# Nanobody designs against a Chryseobacterium group DUF4468 domain-containing protein

Target sequence: MKKFSLFPSLMCMIFFSIVSCDKTSYKAVEERNFSDMPVGSVDTGASSAVKSVIKSEDSLALKLKDYIISKYLKPEDLRVIDPGERKFHMQQIDLNSDAKKEIFISFYTPYFCGSGGCTLLLLDSKLKLINRFTVIRTPITVDSQTENGWKVLWFKEGNSWKKLMNKNGKYPSNPSLVKPTEEVPETDAVKLFDTDTSKSYSF

Starting nanobody, numbered sequentially rather than by an antibody scheme: QVQLVESGGGLVQPGGSLRLSCAASRSISDFYVVGWYRQAPGKERESVASHQVDGEPEYADSVKGRFTISRDNAKNTVYLQMNSLKPEDTAVYYCTTLRFPNPKFSWGQGTQVTVSS

Computed backbone of the complex, before any changes:
């Protein structure tokens, strides 16, 4: 069977291109793509870690599909979303230095979008909701700077930045209420959902 | 297809108070977010207050501590209590509702608030 089609998801941007290059409908995932990686000091443990990350992300995507269908959406919402528009994107990042990754879910299809942007959710590692952000434009920027033990989030609005700081385990949910600032993200800040390279998942 | 009708605006002196009401044509318990926006002449519309049903109210810095958003599900009404009003609060105030996951706002026609001596 073609096991390849369920594994194209990548952790973070670093590994996307490697896995994306491995798709074919019925050719076995050729070890050539895997063996084209530099072999120098990289051992089989590194190869094992890449495969584990890919499988782990696909497993997470199935849990998020269930979350979206069963907890996030009401039945009447699900019924009106065309099957081809039931798409989401996800990216994981440790926001509070607890060695467990929080999960962003973003949507770009029409049901989830208004004139000012689209829906963005933030969940903890146990799929408990942290934030429902209203009307977000991607990319979002995650800073190395922390406030109250959580990394600062940056949202760009026009030519201005909105600096969102976590308070009591939650970010401001409506960036429109946050005062614009002349401050900018640190140069080492991470952009999430920055390009079309993120995998789209179905629900 | 919710209809929203704002009321309670008017002319008030600086330091005064007003309570805005927003009557909804259907149960507001169906909406995850209720909010208030305002627009002064020649300025862009700005968010003033927002309340997600399962969260704490959120406010713009310019009104924090002076304004309070609330809702009464039994009356299908959203309120904005405005205290210590200032001339810069002069604007048309709009009630909004938002039903997640769909981020399309429903809007009323607005109610004028004028703060002047």
């Amino acid at each position: 069977m073609k096991k390849f089609s369920l594994f194209p998801s990548l952790m973070c941007m670093i590994f996307f291109s490697i896995v994306s290059c491995d798709k074919t409908s019925y050719k076995a995932v050729e070890e050539r793509n895997f063996s084209d990686m530099p072999v120098g000091s990289v051992d089989t443990g590194a190869s094992s870690a890449v495969k584990s990350v890919i499988k782990s992300e696909d497993s997470l995507a199935l849990k998020l599909k269930d979350y979206i269908i069963s907890k996030y959406l009401k039945p009447e919402d699900l019924r009106v979303i065309d099957p081809g528009e039931r798409k989401f994107h996800m990216q994981q990042i440790d926001l509070n230095s607890d060695a467990k990754k929080e999960i962003f879910i973003s949507f770009y299809t029409p049901y989830f979008c208004g004139s000012g942007g689209c829906t963005l959710l933030l969940l903890d590692s146990k799929l408990k909701l942290i934030n429902r952000f209203t009307v977000i434009r991607t990319p979002i920027t995650v800073d190395s700077q922390t406030e109250n033990g959580w990394k600062v989030l940056w949202f760009k609005e026009g030519n201005s930045w909105k600096k969102l700081m976590n308070k009591n385990g939650k970010y401001p949910s409506n960036p429109s209420l946050v005062k614009p600032t002349e401050e900018v993200p640190e140069t080492d800040a991470v952009k999430l959902f920055d390009t079309d390279t993120s995998k789209s998942y179905s629900f | 297809q919710v209809q929203l009708v704002e009321s309670g605006g008017g002319l008030v002196q600086p330091g005064g108070s007003l309570r805005l009401s927003c009557a909804a044509s259907r149960s507001i318990s169906d909406f995850y977010v209720v909010g208030w926006y305002r627009q002064a002449p020649g300025k862009e519309r700005e968010s003033v207050a927002s309340h997600q049903v399962d969260g704490e109210p959120e406010y713009a810095d310019s009104v924090k501590g002076r304004f309070t958003i609330s809702r009464d599900n039994a009356k299908n009404t959203v309120y904005l209590q405005m205290n210590s009003l200032k001339p810069e609060d002069t604007a048309v105030y709009y009630c909004t509702t938002l039903r997640f996951p769909n981020p399309k706002f429903s809007w009323g026609q607005g109610t004028q608030v004028t703060v002047s001596s």

Nothing here was measured: all structures and effects on binding are model predictions.

## CDR1 and the CDR3 loop

The first design mutates the binder's tyrosine 32 to glutamine in CDR1 and proline 101 to tyrosine in CDR3. Predicted affinity falls. In the parent, the best design so far, Tyr32 rests against the target's Lys74 and Arg132. Pro101 sits among the target's Tyr72, Leu73, Asp77, Tyr111 and Phe112, and its backbone hydrogen-bonds to Thr119. The variant cannot be placed reliably. Crowding at 101 or loss of the ring at 32 could be responsible, and the starting sequence remains the parent.

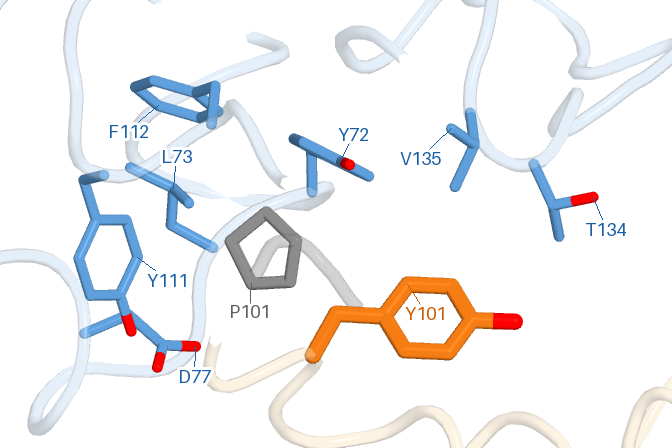
Proline 101 to tyrosine, overlaid on the parent's pose near target Tyr72, Asp77, Tyr111 and Phe112, with the old side chain gray, the new one orange and target residues blue. Only one of the repeated predictions is pictured each time, with dashes for its possible hydrogen bonds; the text goes by what most predictions agree on, which may be fewer bonds.

Changing asparagine 102 to serine and proline 103 to serine, both in CDR3, gives what is expected to be a stronger binder. Asn102 lies against the target's Tyr111, whereas Ser102 only grazes Tyr111 and Arg132. Ser103 keeps the proline's contacts with the target's Phe112 and Cys113 and adds hydrogen bonds to the Phe112 backbone and Thr119. Unlike proline, serine can donate hydrogen bonds, which may offset the loss of contact between the binder's Phe100 and target Thr134, and between Pro101 and Phe112. This design cannot apportion the gain, and both serines are carried forward.

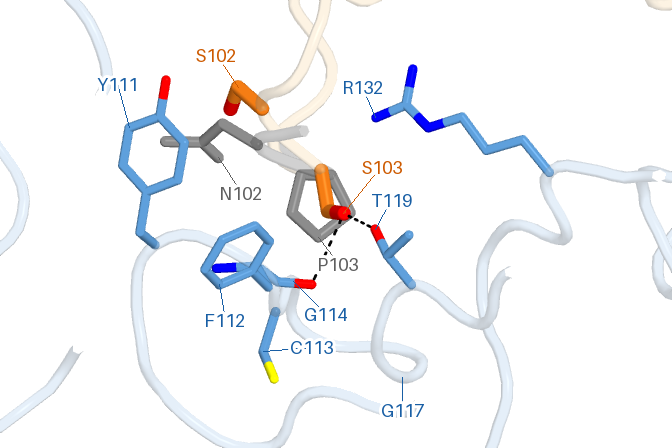
Asparagine 102 to serine and proline 103 to serine, with target Tyr111, Phe112, Cys113, Thr119 and Arg132.

With phenylalanine 100 mutated to glycine and phenylalanine 105 to asparagine, predicted affinity drops. In the parent's CDR3, Phe100 now leans on the target's Tyr72, while Phe105 merely brushes Val135. No dependable pose emerges for the variant. Glycine removes an aromatic contact and may loosen the loop, although the mutation at 105 could also contribute. Neither is retained.

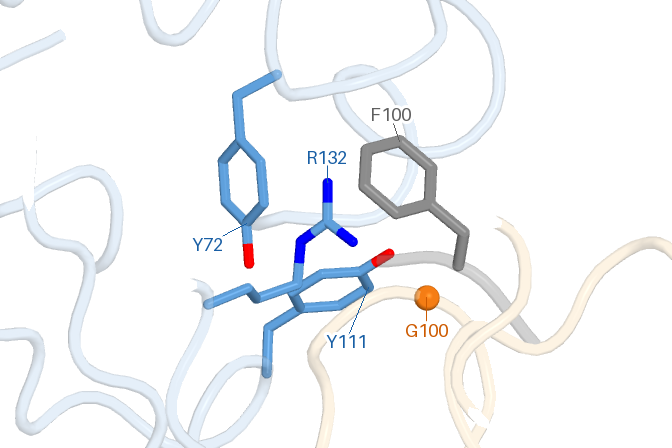
Phenylalanine 100 to glycine, with target Tyr72, Tyr111 and Arg132.

## CDR2 and the neighboring loops

Mutating aspartate 54 to asparagine in CDR2 is expected to give a much weaker binder. Asp54 forms a salt bridge with the target's Arg132 in the starting design, but in the current parent it makes only marginal contact with Leu129 and Lys170. Asparagine keeps the shape and removes the charge, and the model no longer settles on a binding mode. Such light contacts do not explain so large a loss. Asp54 stays.

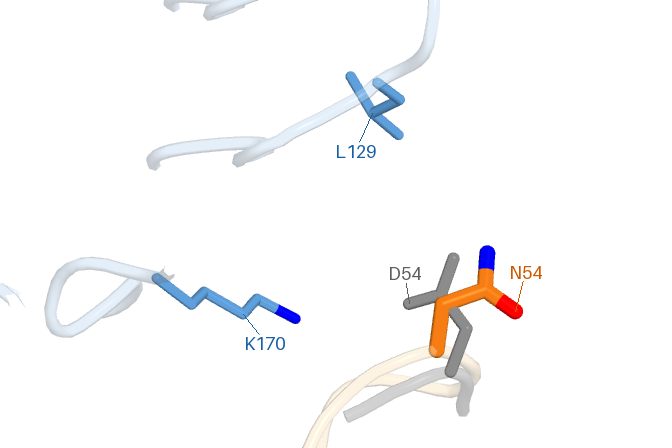
Aspartate 54 to asparagine, overlaid on the parent's pose beside target Leu129 and Lys170.

Predicted affinity falls sharply when proline 101 is changed to serine in CDR3. The proline ring nestles against the target's Tyr72, Leu73, Asp77 and Tyr111, and the serine variant has no trustworthy pose. A hydroxyl may be poorly accommodated among these largely aromatic and aliphatic neighbors. The parent is unchanged.

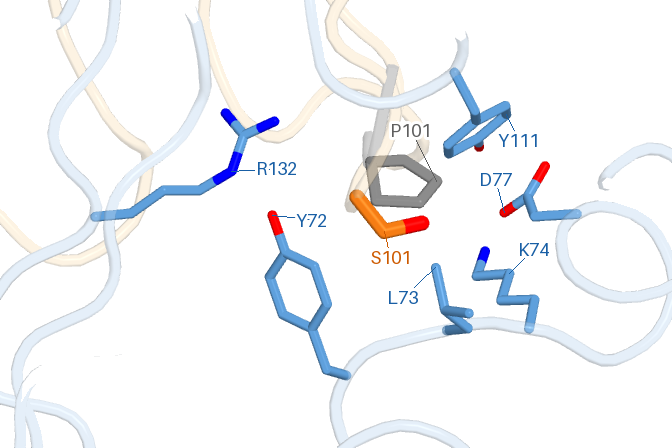
Proline 101 to serine, with target Tyr72, Leu73, Asp77 and Tyr111.

The next design takes tyrosine 32 to phenylalanine in CDR1 and is expected to be a weaker binder. Both rings lie against the target's Arg132, so the contacts offer no explanation. Since only the hydroxyl is removed, it may help in this polar setting or support the binder's own loop. Tyrosine is kept.

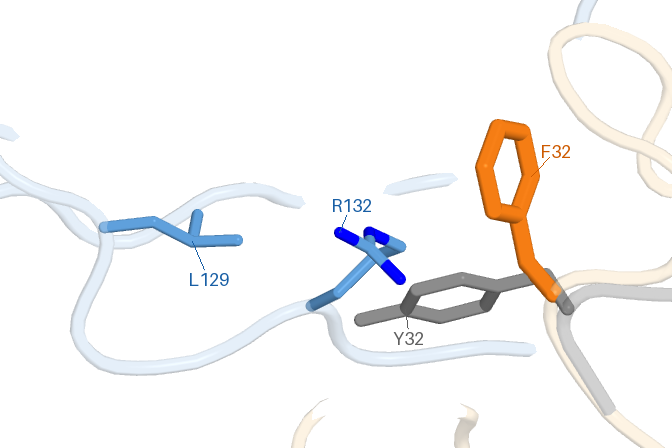
Tyrosine 32 to phenylalanine, with target Leu129 and Arg132.

## CDR3 and the target loop around Phe112

Phenylalanine 100 to methionine lowers predicted affinity. The parent's Phe100 meets the ring of the target's Tyr72, while the variant's placement is uncertain. Methionine is hydrophobic but flexible and not flat. Together with the earlier glycine design, this suggests that a rigid aromatic side chain suits the position. Phe100 remains.

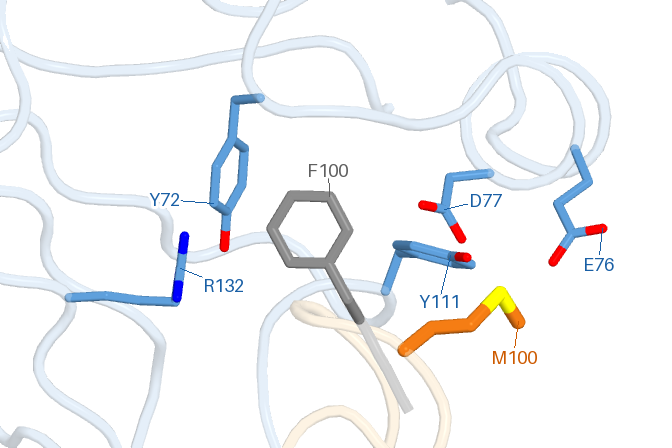
Phenylalanine 100 to methionine, with target Tyr72, Glu76, Asp77, Tyr111 and Arg132.

Returning serine 102 to asparagine is expected to weaken binding greatly. Ser102 only skims the target's Tyr111 and Arg132, yet the reversion leaves no reliable pose. The contacts do not account for this, and an effect on loop shape is one possibility. With Ser103 present, serine at 102 evidently matters to the prediction, and it is retained.

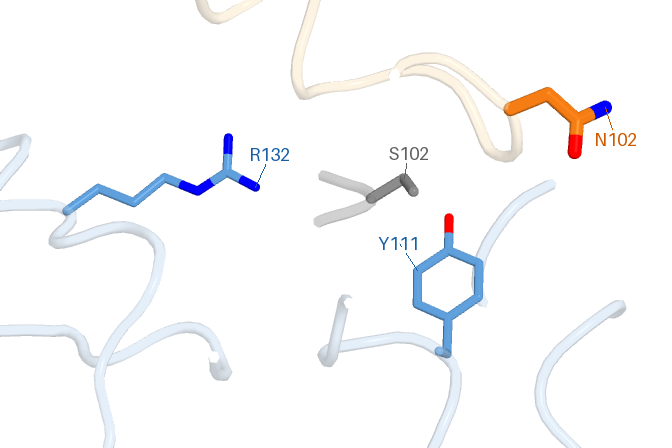
Serine 102 to asparagine, overlaid on the parent's pose near target Tyr111 and Arg132.

A design combining glutamate 58 to serine in CDR2 with serine 103 to aspartate in CDR3 is expected to be a far weaker binder. Glu58 contacts the target's Pro172 and Ser173 and hydrogen-bonds to the backbone of Ser173 and Asn174, which a short serine might not reach. At 103, aspartate replaces the hydroxyl that can donate to the target's Phe112 backbone or Thr119 with a charged acceptor. The complex cannot be modelled with confidence, and either mutation could be the cause. Both are discarded.

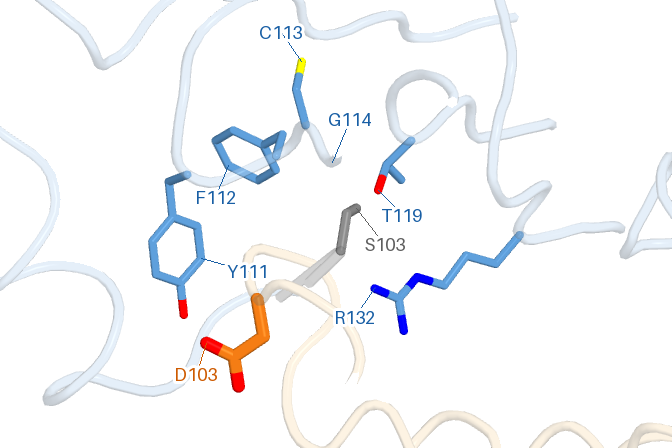
Serine 103 to aspartate, overlaid on the parent's pose with target Phe112, Cys113 and Thr119.

For serine 103 to tyrosine alone, predicted affinity falls steeply. Ser103 fits closely against the target's Phe112 and Cys113, hydrogen-bonding to the Phe112 backbone and Thr119. Tyrosine also has a hydroxyl, but carries it at the far end of a bulky ring, and the variant finds no convincing pose. The site probably needs a small side chain, so serine stays.

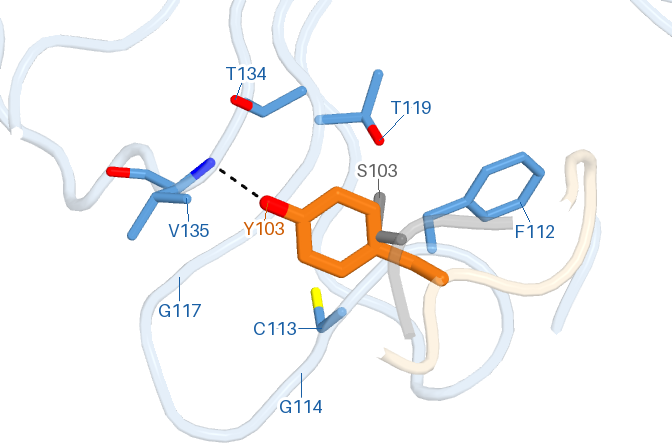
Serine 103 to tyrosine, with target Phe112, Cys113, Gly114 and Thr119.

## The flanks of CDR3 and CDR2 near Arg132

Leucine 98 to glutamine and proline 101 to alanine, both in CDR3, together raise predicted affinity. Leu98 has only slight contact with the target's Arg132 and Thr134, whereas the amide of Gln98 hydrogen-bonds to Arg132. Ala101 keeps the proline's contact with target Tyr72 but gives up Leu73, Asp77 and Tyr111. Nearby, the binder's Ser102 now rests on Tyr111, and Ser103 forms a main-chain hydrogen bond with the Tyr111 backbone. Alanine may let the loop resettle without introducing serine's hydroxyl or tyrosine's bulk, but neither mutation is tested alone. The pair enters the parent.

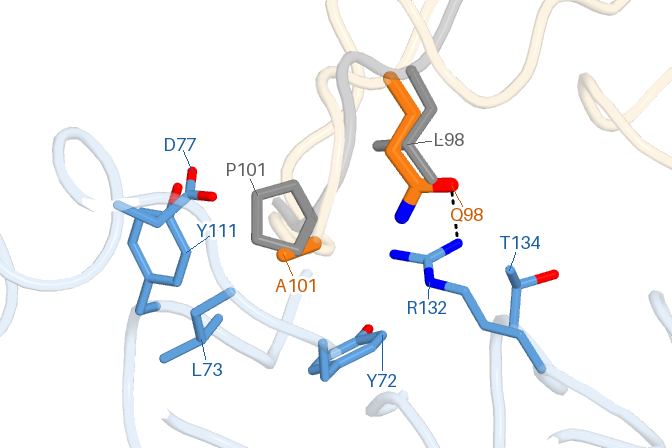
Leucine 98 to glutamine and proline 101 to alanine, with target Tyr72, Asp77, Tyr111, Arg132 and Thr134.

Mutating phenylalanine 105 to glutamate in CDR3 is expected to give a much stronger binder. Phe105 has no persistent target contact, while Glu105 hydrogen-bonds to both the side chain and the backbone of the target's Ser115. The backbone of the binder's Ala101 also gains a hydrogen bond to target Asp77. A carboxylate is a good acceptor for hydroxyl and amide groups, so it plausibly anchors this end of the loop. The design becomes the parent.

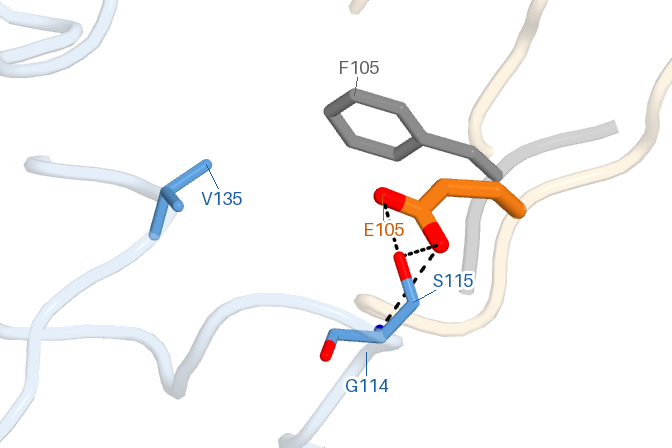
Phenylalanine 105 to glutamate, with target Gly114, Ser115 and Val135.

When aspartate 54 is changed to serine in CDR2 and glutamate 105 to lysine in CDR3, predicted affinity drops markedly. Asp54 scarcely reaches the target's Lys170, while Glu105 engages Ser115. The variant's pose is unresolved. Lysine's amine cannot accept the hydrogen bonds that glutamate does, but the earlier loss with Asn54 shows that position 54 can also matter. Neither mutation is adopted.

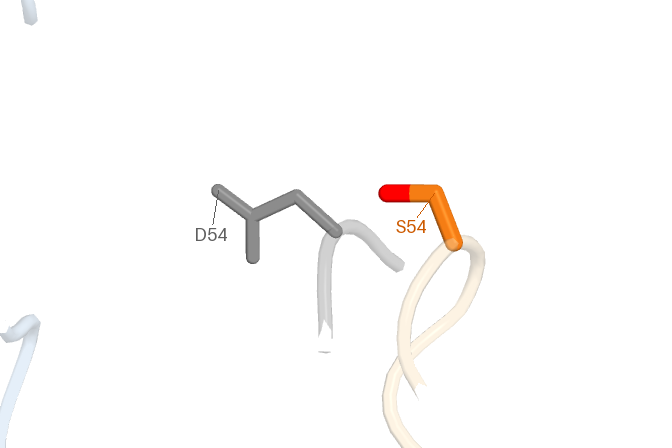
Aspartate 54 to serine, with no target residue near enough to be drawn.

Serine 102 to asparagine, now made in the parent carrying Gln98, Ala101 and Glu105, is expected to yield a weaker binder. Either residue lies against the target's Tyr111, and the differences appear elsewhere. The binder's Arg99 gains a salt bridge with target Asp77, Phe100 shifts from Glu76 to Tyr72, and Ala101 loses its backbone hydrogen bond to Asp77. This suggests that position 102 acts through the arrangement of the loop. Serine is again kept.

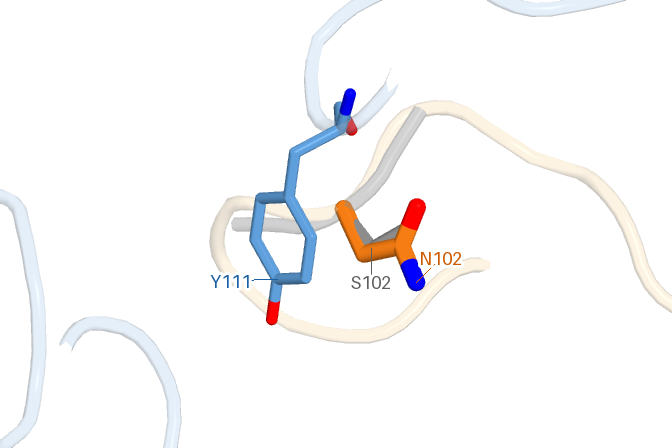
Serine 102 to asparagine, with target Tyr111.

With aspartate 54 mutated to tryptophan in CDR2, predicted affinity rises. Asp54 only grazes the target's Lys170, whereas the indole spreads across Tyr72, Leu129 and Arg132. The binder's Gln52 and the Ala101 backbone gain hydrogen bonds to Arg132, and Tyr32 moves from Arg132 to Lys74. Glu105 loses its bond to the Ser115 backbone but keeps the one to the side chain. A negative charge at 54 is therefore dispensable, and a broad ring probably supplies packing that asparagine and serine cannot. The mutation is carried forward.

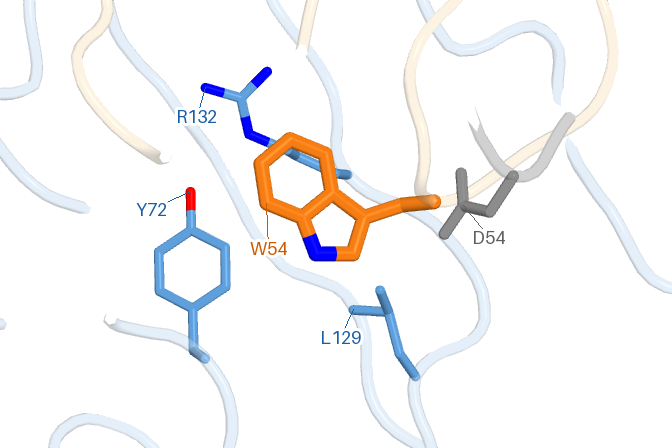
Aspartate 54 to tryptophan, with target Tyr72, Leu129 and Arg132.

## The assembled interface

The best design overall carries Trp54, Gln98, Ala101, Ser102, Ser103 and Glu105. It is expected to be a much stronger binder than the starting nanobody, and its interface is modelled with confidence.

Final sequence: QVQLVESGGGLVQPGGSLRLSCAASRSISDFYVVGWYRQAPGKERESVASHQVWGEPEYADSVKGRFTISRDNAKNTVYLQMNSLKPEDTAVYYCTTQRFASSKESWGQGTQVTVSS

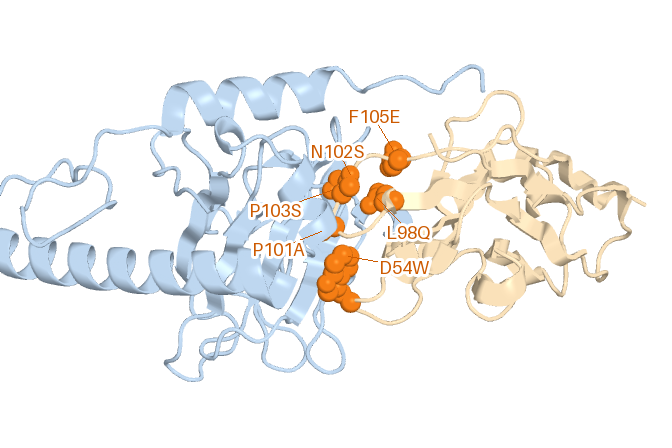
The final complex, with the target pale blue, the binder pale orange and side chains that differ from the start as orange spheres.

The predictions favor a CDR3 with small residues at its center: Ala101 beside the target's Tyr72, Ser102 against Tyr111, and Ser103 hydrogen-bonding to Tyr111, Phe112 and Thr119. On either side, they favor an aromatic Phe100, finally placed against target Lys74 and Glu76, and an acceptor, Glu105, for Ser115. Gln98 arrives together with Ala101, and its bond to Arg132 is not a feature of the final model.

Outside CDR3, the favored binder covers the target's Tyr72, Leu129 and Arg132 with a large aromatic at 54 and keeps Tyr32 beside Lys74. Gln52 bonds to target Arg132, Glu58 to Ser173 and Asn174, and framework Ser47 contacts Leu177, although none of these is varied alone.

The predictions disfavor phenylalanine at 32, asparagine at 54 or 102, methionine at 100, serine at 101 and a bulky tyrosine at 103. Glutamine at 32, serine at 54 or 58, glycine at 100, tyrosine at 101, aspartate at 103, and asparagine or lysine at 105 lower predicted affinity in paired mutations only, so the evidence against each is less direct.